Client: My target is serine acetyltransferase from Bacteroides caccae. The site is a mostly helical surface, with exposed aromatic residues beside several arginines.

Target: MIRNREDLRFYLKEDMSQYSLSFWKYIAYLIYGFENAYILKYLRLLRYCEYHYNCHHKIRFHLYNIRRQHLGLKLNIDIPLNVCGYGLRIRHLSGGGGILLNARKIGNYCSFNSGVLLGNKDDNSKKPILGERVSFGPSAKAFGDIVIEDDVFVAPGAIVTKSVSKSQIVGGIPAKLLKNK

Starting minibinder, 71 residues: MTAAELLAKLQELMREMSEAIALLMSGDLSDEERERVKKEFAALNDEAWDTYDEFWEALEEEEDEEEEEKQ

Modelled complex:
């Protein structure tokens, strides 16, 4: 959780490391409209929102949150505050699907492709909990009060409705074990 | 440093990075020279990201000071 400037700088640095963008490329790609730079810009806004929210900087939080929400609508990304650990990787947005990471907790170094949806099954169900280094392929989804443990890979198009043990590869609808890592 | 000073520093770092890129693209570097320029670019890049974050912090601080002075 981001509680001070040192945490903020650490989260920003770890997130940036997932994108292979030099600062020069980041600026150039923002000017030319390339997806990876805008995804990183969204993540930077997310981390500033978390910092100012957690430090009770109400005005500053609202200013960043308005910017984050508008960019999120354009990119079709919705990530709640204080849910995702650092080193967050959004691999792709093009190809149709938006990204909604409505989970209770997501660990560090997790990766999500286009069309990934995490959420509750109904209004009263709890949300998924993801461990460290969990990876979701394109259009993969997870619903309900489940735990997806460390180092799990969810294959493209899979729908996870039951908890998944560490270091497993799961796929299909409903998702089932394909392989142990 | 002020936000204006940090922006100027960032612009200078960007200019230096552009020069390093031009050298690498020229094709006239020895293997040793090429590695030296790559190391320099990496150091400039790290400093640019740090300076960019410092710039955002300085902007926040100066905006907060402006609000206090208006009250």
């Amino acid at each position: 959780m981001i509680r001070n400037r040192e945490d903020l700088r650490f989260y920003l640095k770890e997130d940036m490391s997932q994108y292979s963008l030099s600062f020069w490329k980041y600026i150039a790609y923002l000017i030319y409209g390339f997806e990876n730079a805008y995804i990183l810009k969204y993540l930077r806004l997310l981390r500033y929102c978390e910092y100012h929210y957690n430090c009770h900087h109400k005005i500053r939080f609202h200013l960043y949150n308005i910017r984050r929400q508008h960019l999120g609508l354009k990119l079709n990304i919705d990530i709640p505050l204080n849910v995702c650990g650092y080193g967050l990787r959004i691999r792709h947005l093009s190809g149709g699907g938006g990204i909604l990471l409505n989970a209770r907790k997501i660990g560090n170094y997790c990766s999500f492709n286009s069309g990934v949806l995490l959420g509750n099954k109904d209004d009263n169900s709890k949300k998924p909990i993801l461990g460290e280094r969990v990876s979701f392929g394109p259009s993969a989804k997870a619903f309900g009060d489940i735990v997806i443990e460390d180092d799990v890979f969810v294959a493209p198009g899979a729908i996870v409705t039951k908890s998944v043990s560490k270091s497993q590869i799961v796929g299909g609808i409903p998702a089932k074990l394909l392989k142990n890592k | 440093m002020t936000a204006a000073e940090l922006l100027a520093k960032l612009q200078e770092l960007m200019r230096e990075m552009s020069e390093a890129i031009a050298l690498l693209m020229s094709g006239d570097l020895s293997d040793e020279e090429r590695e030296r320029v790559k190391k320099e670019f990496a150091a400039l890049n790290d400093e640019a990201w740090d300076t960019y974050d410092e710039f955002w912090e300085a902007l926040e601080e100066e905006e907060d000071e402006e609000e206090e002075e208006k009250q």

Consultant: Every structure and binding outcome here is computed rather than measured. We compare each variant with the parent, meaning the best design so far.

Client: In the binder's second helix, Trp49 lies against target Met16, Ser22, Phe23, Tyr26 and Leu40, while Glu57, Glu60 and Glu63 pair with target Arg9, Arg5 and Arg60, respectively. Do Trp49Ile, Glu57Thr, Glu60Ser and Glu63Thr together improve recognition?

Consultant: No, predicted recognition worsens greatly, and no reliable pose emerges. Losing a broad ring and three salt bridges probably costs too much, though their shares are unknown.

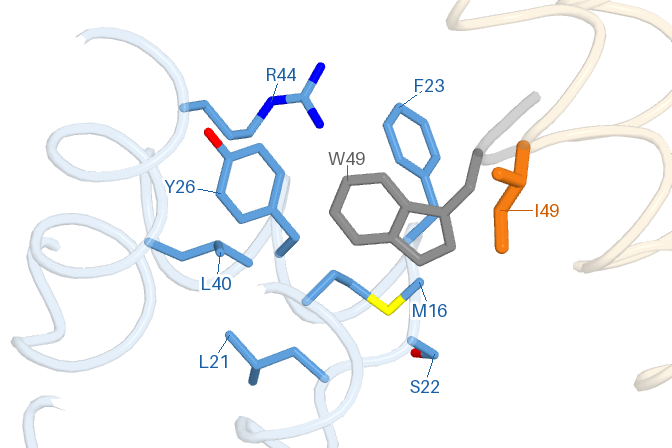
Trp49Ile overlaid on the parent's pose near target Met16, Phe23 and Tyr26, with the old side chain gray, the new orange and target residues blue. These views use one predicted model apiece and draw its polar contacts as dashes; a bond that most other predictions lack is treated as absent in the text.

Client: Trp49Tyr shrinks that same ring, and Trp56Asp replaces one touching target Tyr48 and Arg67. Does the pair do anything to binding?

Consultant: Yes, it sharply weakens predicted binding, leaving the placement uncertain. Tyrosine may cover too little surface, but either edit could be responsible.

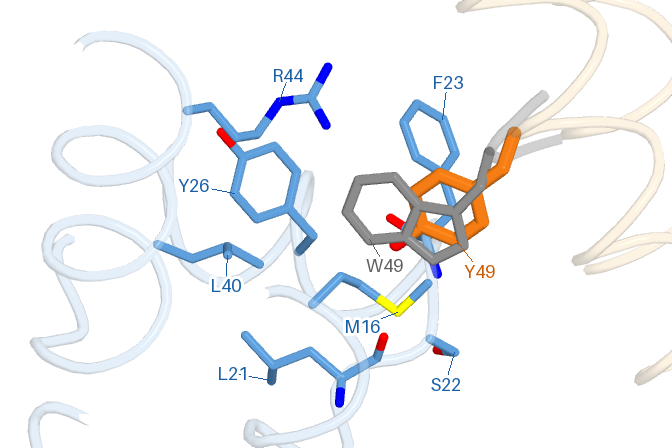
Trp49Tyr overlaid on the parent's pose near target Met16, Phe23 and Tyr26.

Client: Ile21, in the binder's first helix, rests on target Trp24. Is binding better after Ile21Asn, or not?

Consultant: Not better; it is predicted to be about unchanged. Asparagine makes no lasting contact, suggesting that this hydrophobic touch is dispensable.

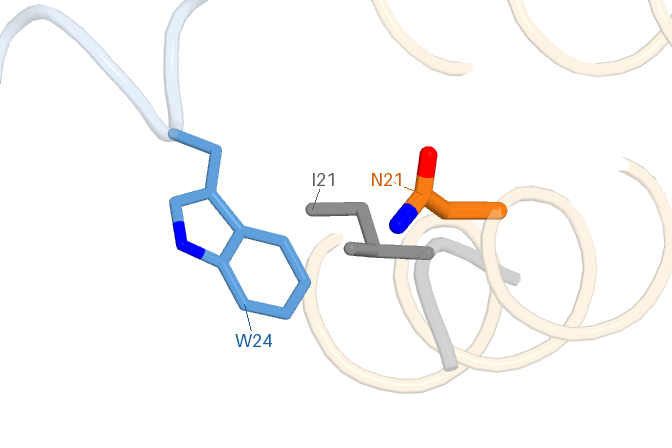
Ile21Asn beside target Trp24.

Client: Asn45, in the binder's second helix, touches target Ser22 and hydrogen-bonds to the Phe23 backbone. Does Asn45Glu make the binder stick better?

Consultant: No, it makes predicted binding far worse, with no dependable pose. Glutamate is longer, charged and unable to donate a hydrogen bond, so it probably fits poorly against that backbone.

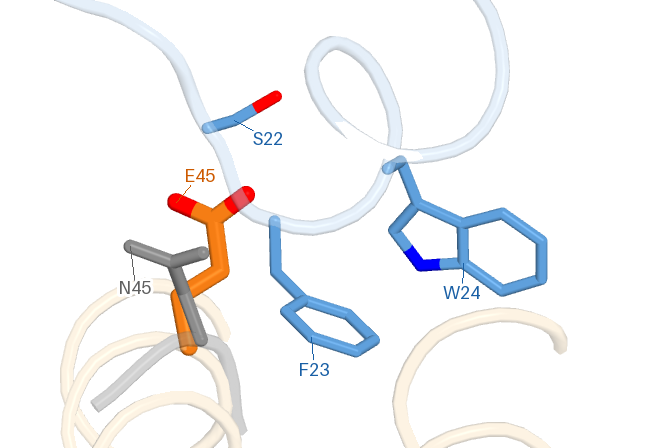
Asn45Glu beside target Ser22, Phe23 and Trp24.

Client: Binder Asp64, late in the second helix, forms a salt bridge with target Arg60. Would swapping the parent for Asp64Trp improve our hit?

Consultant: No, it is a predicted setback, and the docking becomes uncertain. A bulky neutral ring presumably cannot replace the charge pairing.

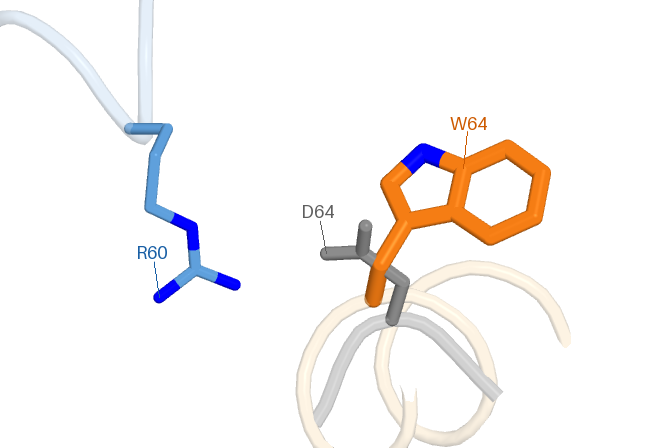
Asp64Trp overlaid on the parent's pose near target Arg60.

Client: Binder Tyr52, midway along that helix, leans on target Phe23 and Arg44. Can Tyr52Asp out-bind the parent?

Consultant: No, it is predicted to fall short, without a settled pose. Aspartate might attract arginine, but it likely loses the packing that a ring offers both neighbors.

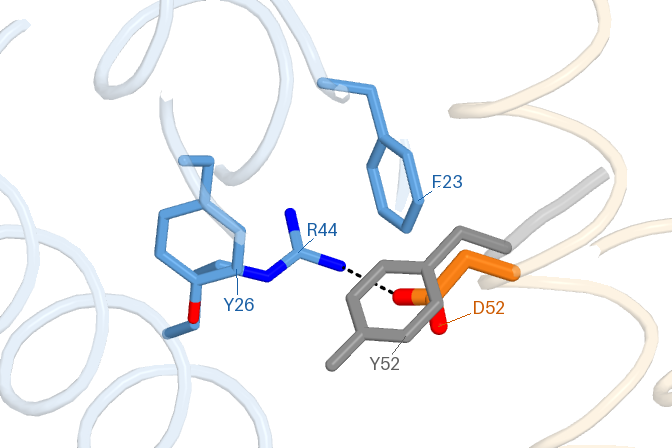
Tyr52Asp beside target Phe23, Tyr26 and Arg44.

Client: Binder Leu10, in the first helix, touches target Phe23, and binder Asp53 pairs with target Arg44. Do Leu10Ile and Asp53Ile improve recognition?

Consultant: No, predicted recognition is essentially unaffected, so the parent stays. Ile10 still meets Phe23, while Ile53 reaches target Arg9, Leu12 and Lys13. Binder Trp49 trades target Leu40 for a hydrogen bond to the Leu21 backbone, and binder Tyr52 bonds to target Tyr26. These gains may offset the lost salt bridge.

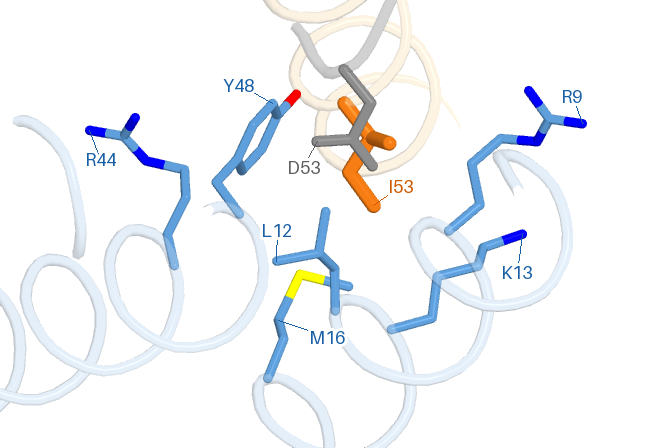
Asp53Ile among target Arg9, Leu12, Lys13 and Arg44.

Client: Binder Ser18, in the first helix, hydrogen-bonds to target Trp24, and binder Trp56 touches target Tyr48 and Arg67. Do Ser18Gly and Trp56Gln do anything to binding?

Consultant: Yes, they strengthen predicted binding, and this variant becomes the parent. Gly18 only grazes Trp24, while Gln56 keeps the Tyr48 contact. The contacts don't explain the gain, and neither edit can be credited alone.

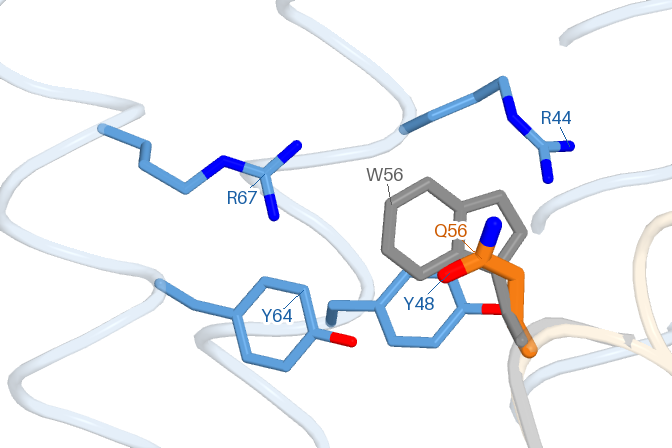
Trp56Gln among target Arg44, Tyr48, Tyr64 and Arg67.

Client: Binder Gln56 touches target Tyr48. Binder Glu60 pairs with target Arg5, hydrogen-bonds to His52 and Tyr64, and lies against Arg60. Is binding better after Gln56Phe and Glu60Tyr?

Consultant: No, it is predicted to be far worse. Phe56 hardly reaches target Tyr64, and Tyr60 meets Tyr64 and Arg67. Despite new contacts elsewhere with target Tyr26 and Tyr48, binder Glu63 loses its salt bridge. The rings probably disrupt the polar network around position 60.

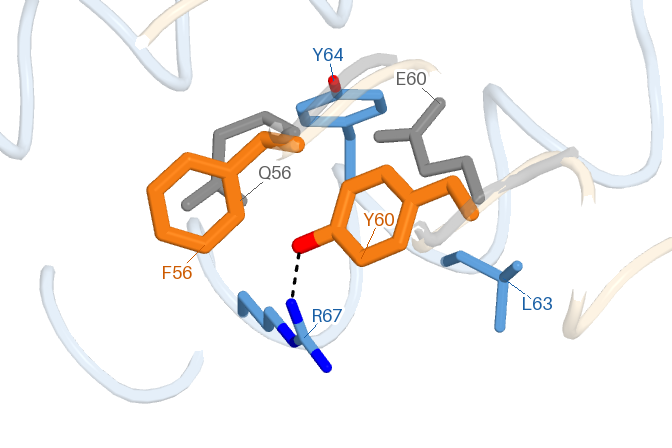
Glu60Tyr and Gln56Phe near target Leu63, Tyr64 and Arg67, with the parent overlaid on the new pose.

Client: Binder Ile21 touches target Trp24, Phe41 touches target Ser22, Glu57 meets target Arg5 and Arg9, and Glu63 pairs with target Arg60. Do Ile21Val, Phe41Leu, Glu57Pro and Glu63Asp make it stick better?

Consultant: No, predicted binding is much worse, with no trustworthy placement. Proline is a plausible culprit because it disrupts helices and removes a charge here, but it isn't isolated.

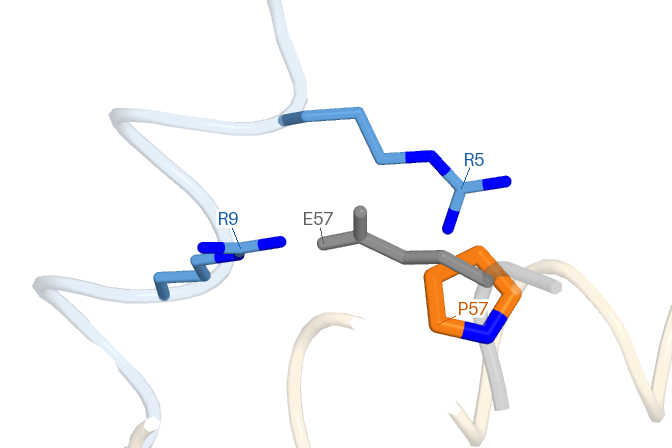
Glu57Pro overlaid on the parent's pose near target Arg5 and Arg9.

Client: Tyr52Phe alters the ring against target Phe23 and Arg44, while Glu60Gln, Glu63Tyr and Asp64Asn neutralize acids paired with target Arg5 and Arg60. Would this variant improve our hit?

Consultant: No, it is a large predicted setback, with no convincing pose. Removing three charges facing arginines seems a likelier cause than losing the hydroxyl.

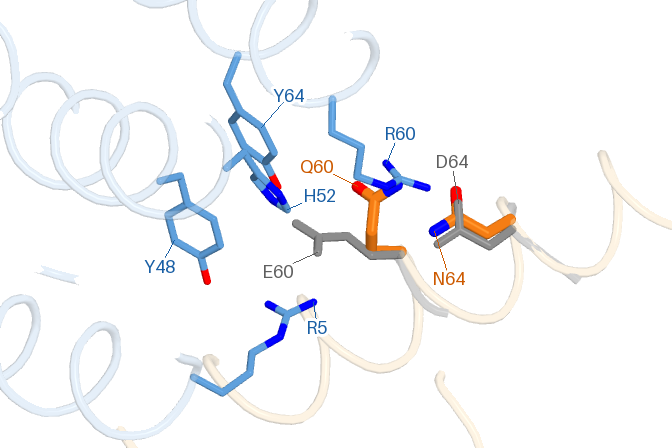
Glu60Gln and Asp64Asn overlaid on the parent's pose near target Arg5, His52, Arg60 and Tyr64.

Client: Binder Tyr52 still meets target Phe23 and Arg44, and in this parent binder Glu54 pairs with target Arg9. Can Tyr52Val with Glu54Trp out-bind it?

Consultant: No, it falls far short in the prediction, and its position is unresolved. As with Tyr52Asp, losing the ring may hurt, and so may the missing salt bridge.

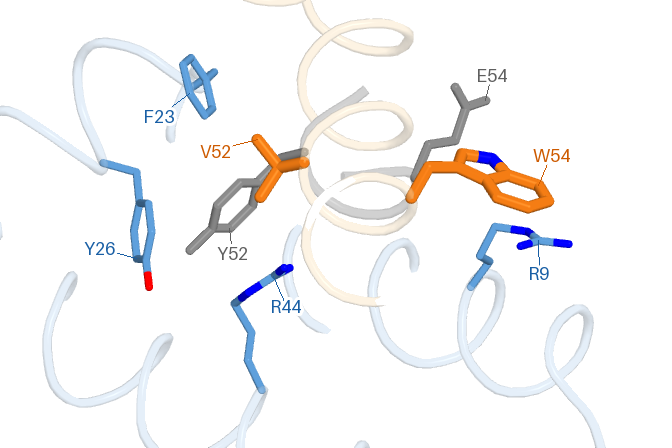
Tyr52Val and Glu54Trp near target Arg9, Phe23 and Arg44.

Client: Binder Asp53 has its salt bridge to target Arg44. Does Asp53Phe confer improved recognition?

Consultant: Yes, predicted recognition improves, making this the parent. Phe53 nestles against target Arg5, Leu8, Arg9 and Leu12, although binder Trp49 loses target Leu40. Leucines and arginine stems offer a nonpolar surface, which phenylalanine probably fills more fully than isoleucine does.

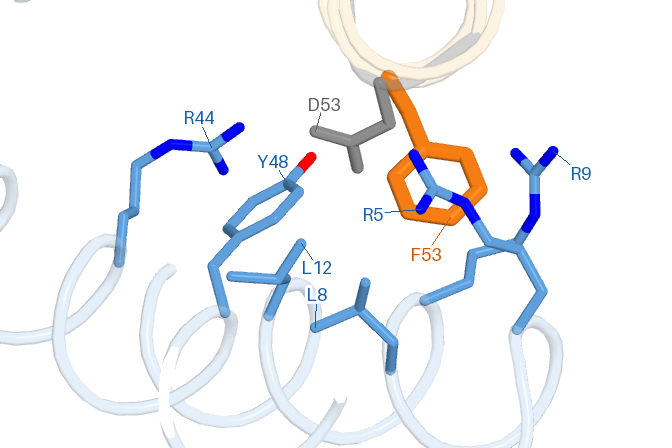
Asp53Phe among target Arg5, Leu8, Arg9, Leu12 and Arg44.

Client: Binder Met14 sits against target Phe23, Trp24 and Ile27. Binder Gly18, Gln56 and Asp64 respectively graze target Trp24, touch Tyr48 and pair with Arg60. Do Met14Phe, Gly18Ser, Gln56Trp and Asp64Glu affect binding at all?

Consultant: Yes, they greatly weaken predicted binding, leaving no clear pose. Two edits undo the earlier favorable pair, and a rigid ring may crowd the space that flexible methionine fits.

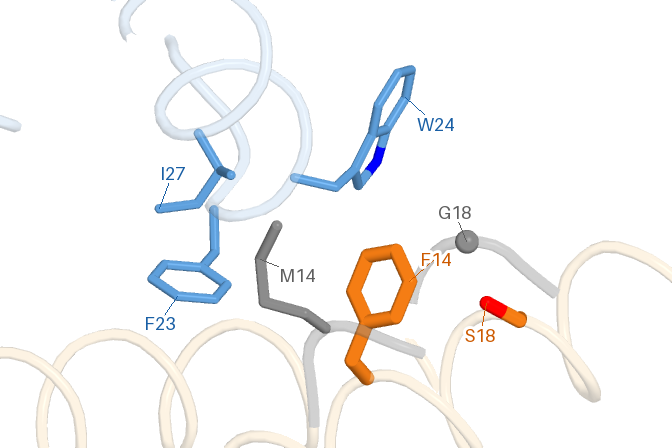
Met14Phe and Gly18Ser beside target Phe23, Trp24 and Ile27.

Client: Binder Gln11 and Lys38 have no stable target contacts, Phe41 touches target Ser22, and Glu57 now just rests on target Arg5. Is binding better after Gln11Met, Lys38Glu, Phe41Tyr and Glu57Met?

Consultant: Better, yes, as modeled, and this becomes the parent. Tyr41 adds a hydrogen bond to Ser22, Met57 lies against Arg5, and Met11 and Glu38 make no steady contact. Binder Trp49 regains target Leu40, while Glu60 loses its bridge to target Arg5. The new hydroxyl and nonpolar packing may help, but the edits aren't separated.

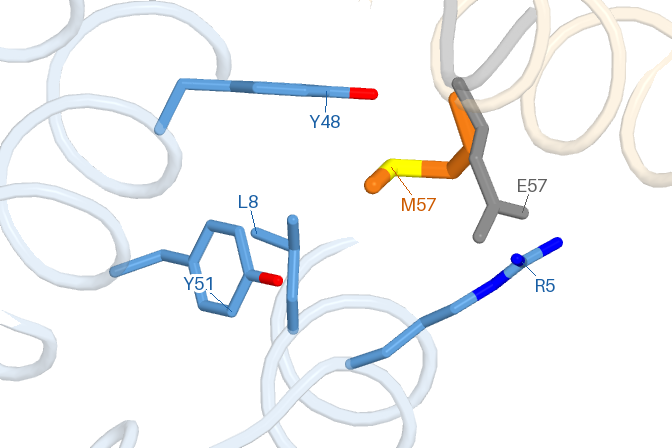
Glu57Met near target Arg5, Leu8, Tyr48 and Tyr51.

Client: Binder Ile21 touches target Trp24, and binder Glu63 pairs with target Arg60. Do Ile21Trp and Glu63Ser make it stick better?

Consultant: No, they make predicted binding worse. Trp21 finds no steady partner, Ser63 only brushes Arg60, and binder Tyr41 loses target Ser22, though binder Met14 gains a backbone hydrogen bond to Trp24. The lost charge or the added bulk could be responsible.

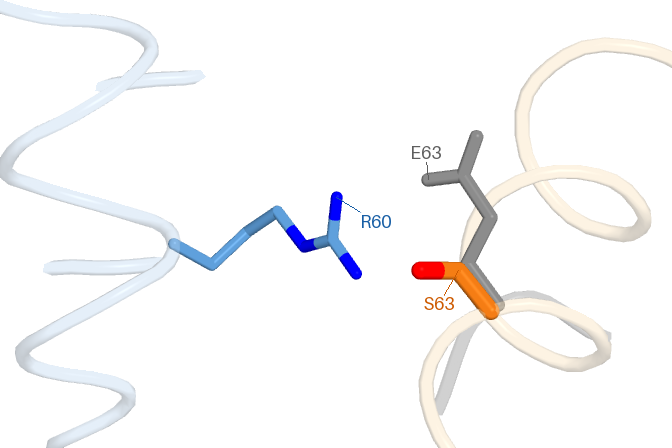
Glu63Ser beside target Arg60.

Client: Which design is best overall?

Consultant: The one carrying Gln11Met, Ser18Gly, Lys38Glu, Phe41Tyr, Asp53Phe, Trp56Gln and Glu57Met. Its predicted binding is far better than the starting design's, and its interface is modeled with confidence.

Final sequence: MTAAELLAKLMELMREMGEAIALLMSGDLSDEERERVEKEYAALNDEAWDTYFEFQMALEEEEDEEEEEKQ

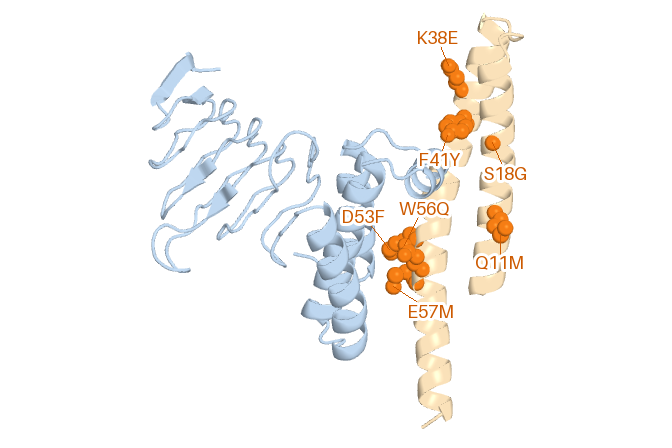
The whole final complex, with the target pale blue, the binder pale orange and side chains that differ from the start as orange spheres.

Client: So what does this target want from a binder?

Consultant: The predictions favor nonpolar cover for target Phe23 and Trp24, supplied by binder Leu10, Met14, Met17, Ala48, Trp49 and Tyr52. Beside it, they favor a short amide at binder position 45 that bonds to the target backbone. Binder Tyr41 adds a bond to target Ser22, though its individual value is uncertain.

Further along, they favor phenylalanine at binder position 53, against target Leu8, Leu12 and the neighboring arginines, even at the price of a salt bridge. They also favor Gly18 and Gln56 as a pair. Acids suit binder position 54, facing target Arg5 and Arg9, position 60, bonding to target His52 and Tyr64, and positions 63 and 64, facing target Arg60.

Single edits argue against glutamate at binder position 45, aspartate at 52 and tryptophan at 64, whereas 21 tolerates asparagine. With less certainty, because the edits come in groups, the predictions favor keeping Trp49 and Met14, avoiding proline in the second helix, and preserving the acidic cluster at 60, 63 and 64.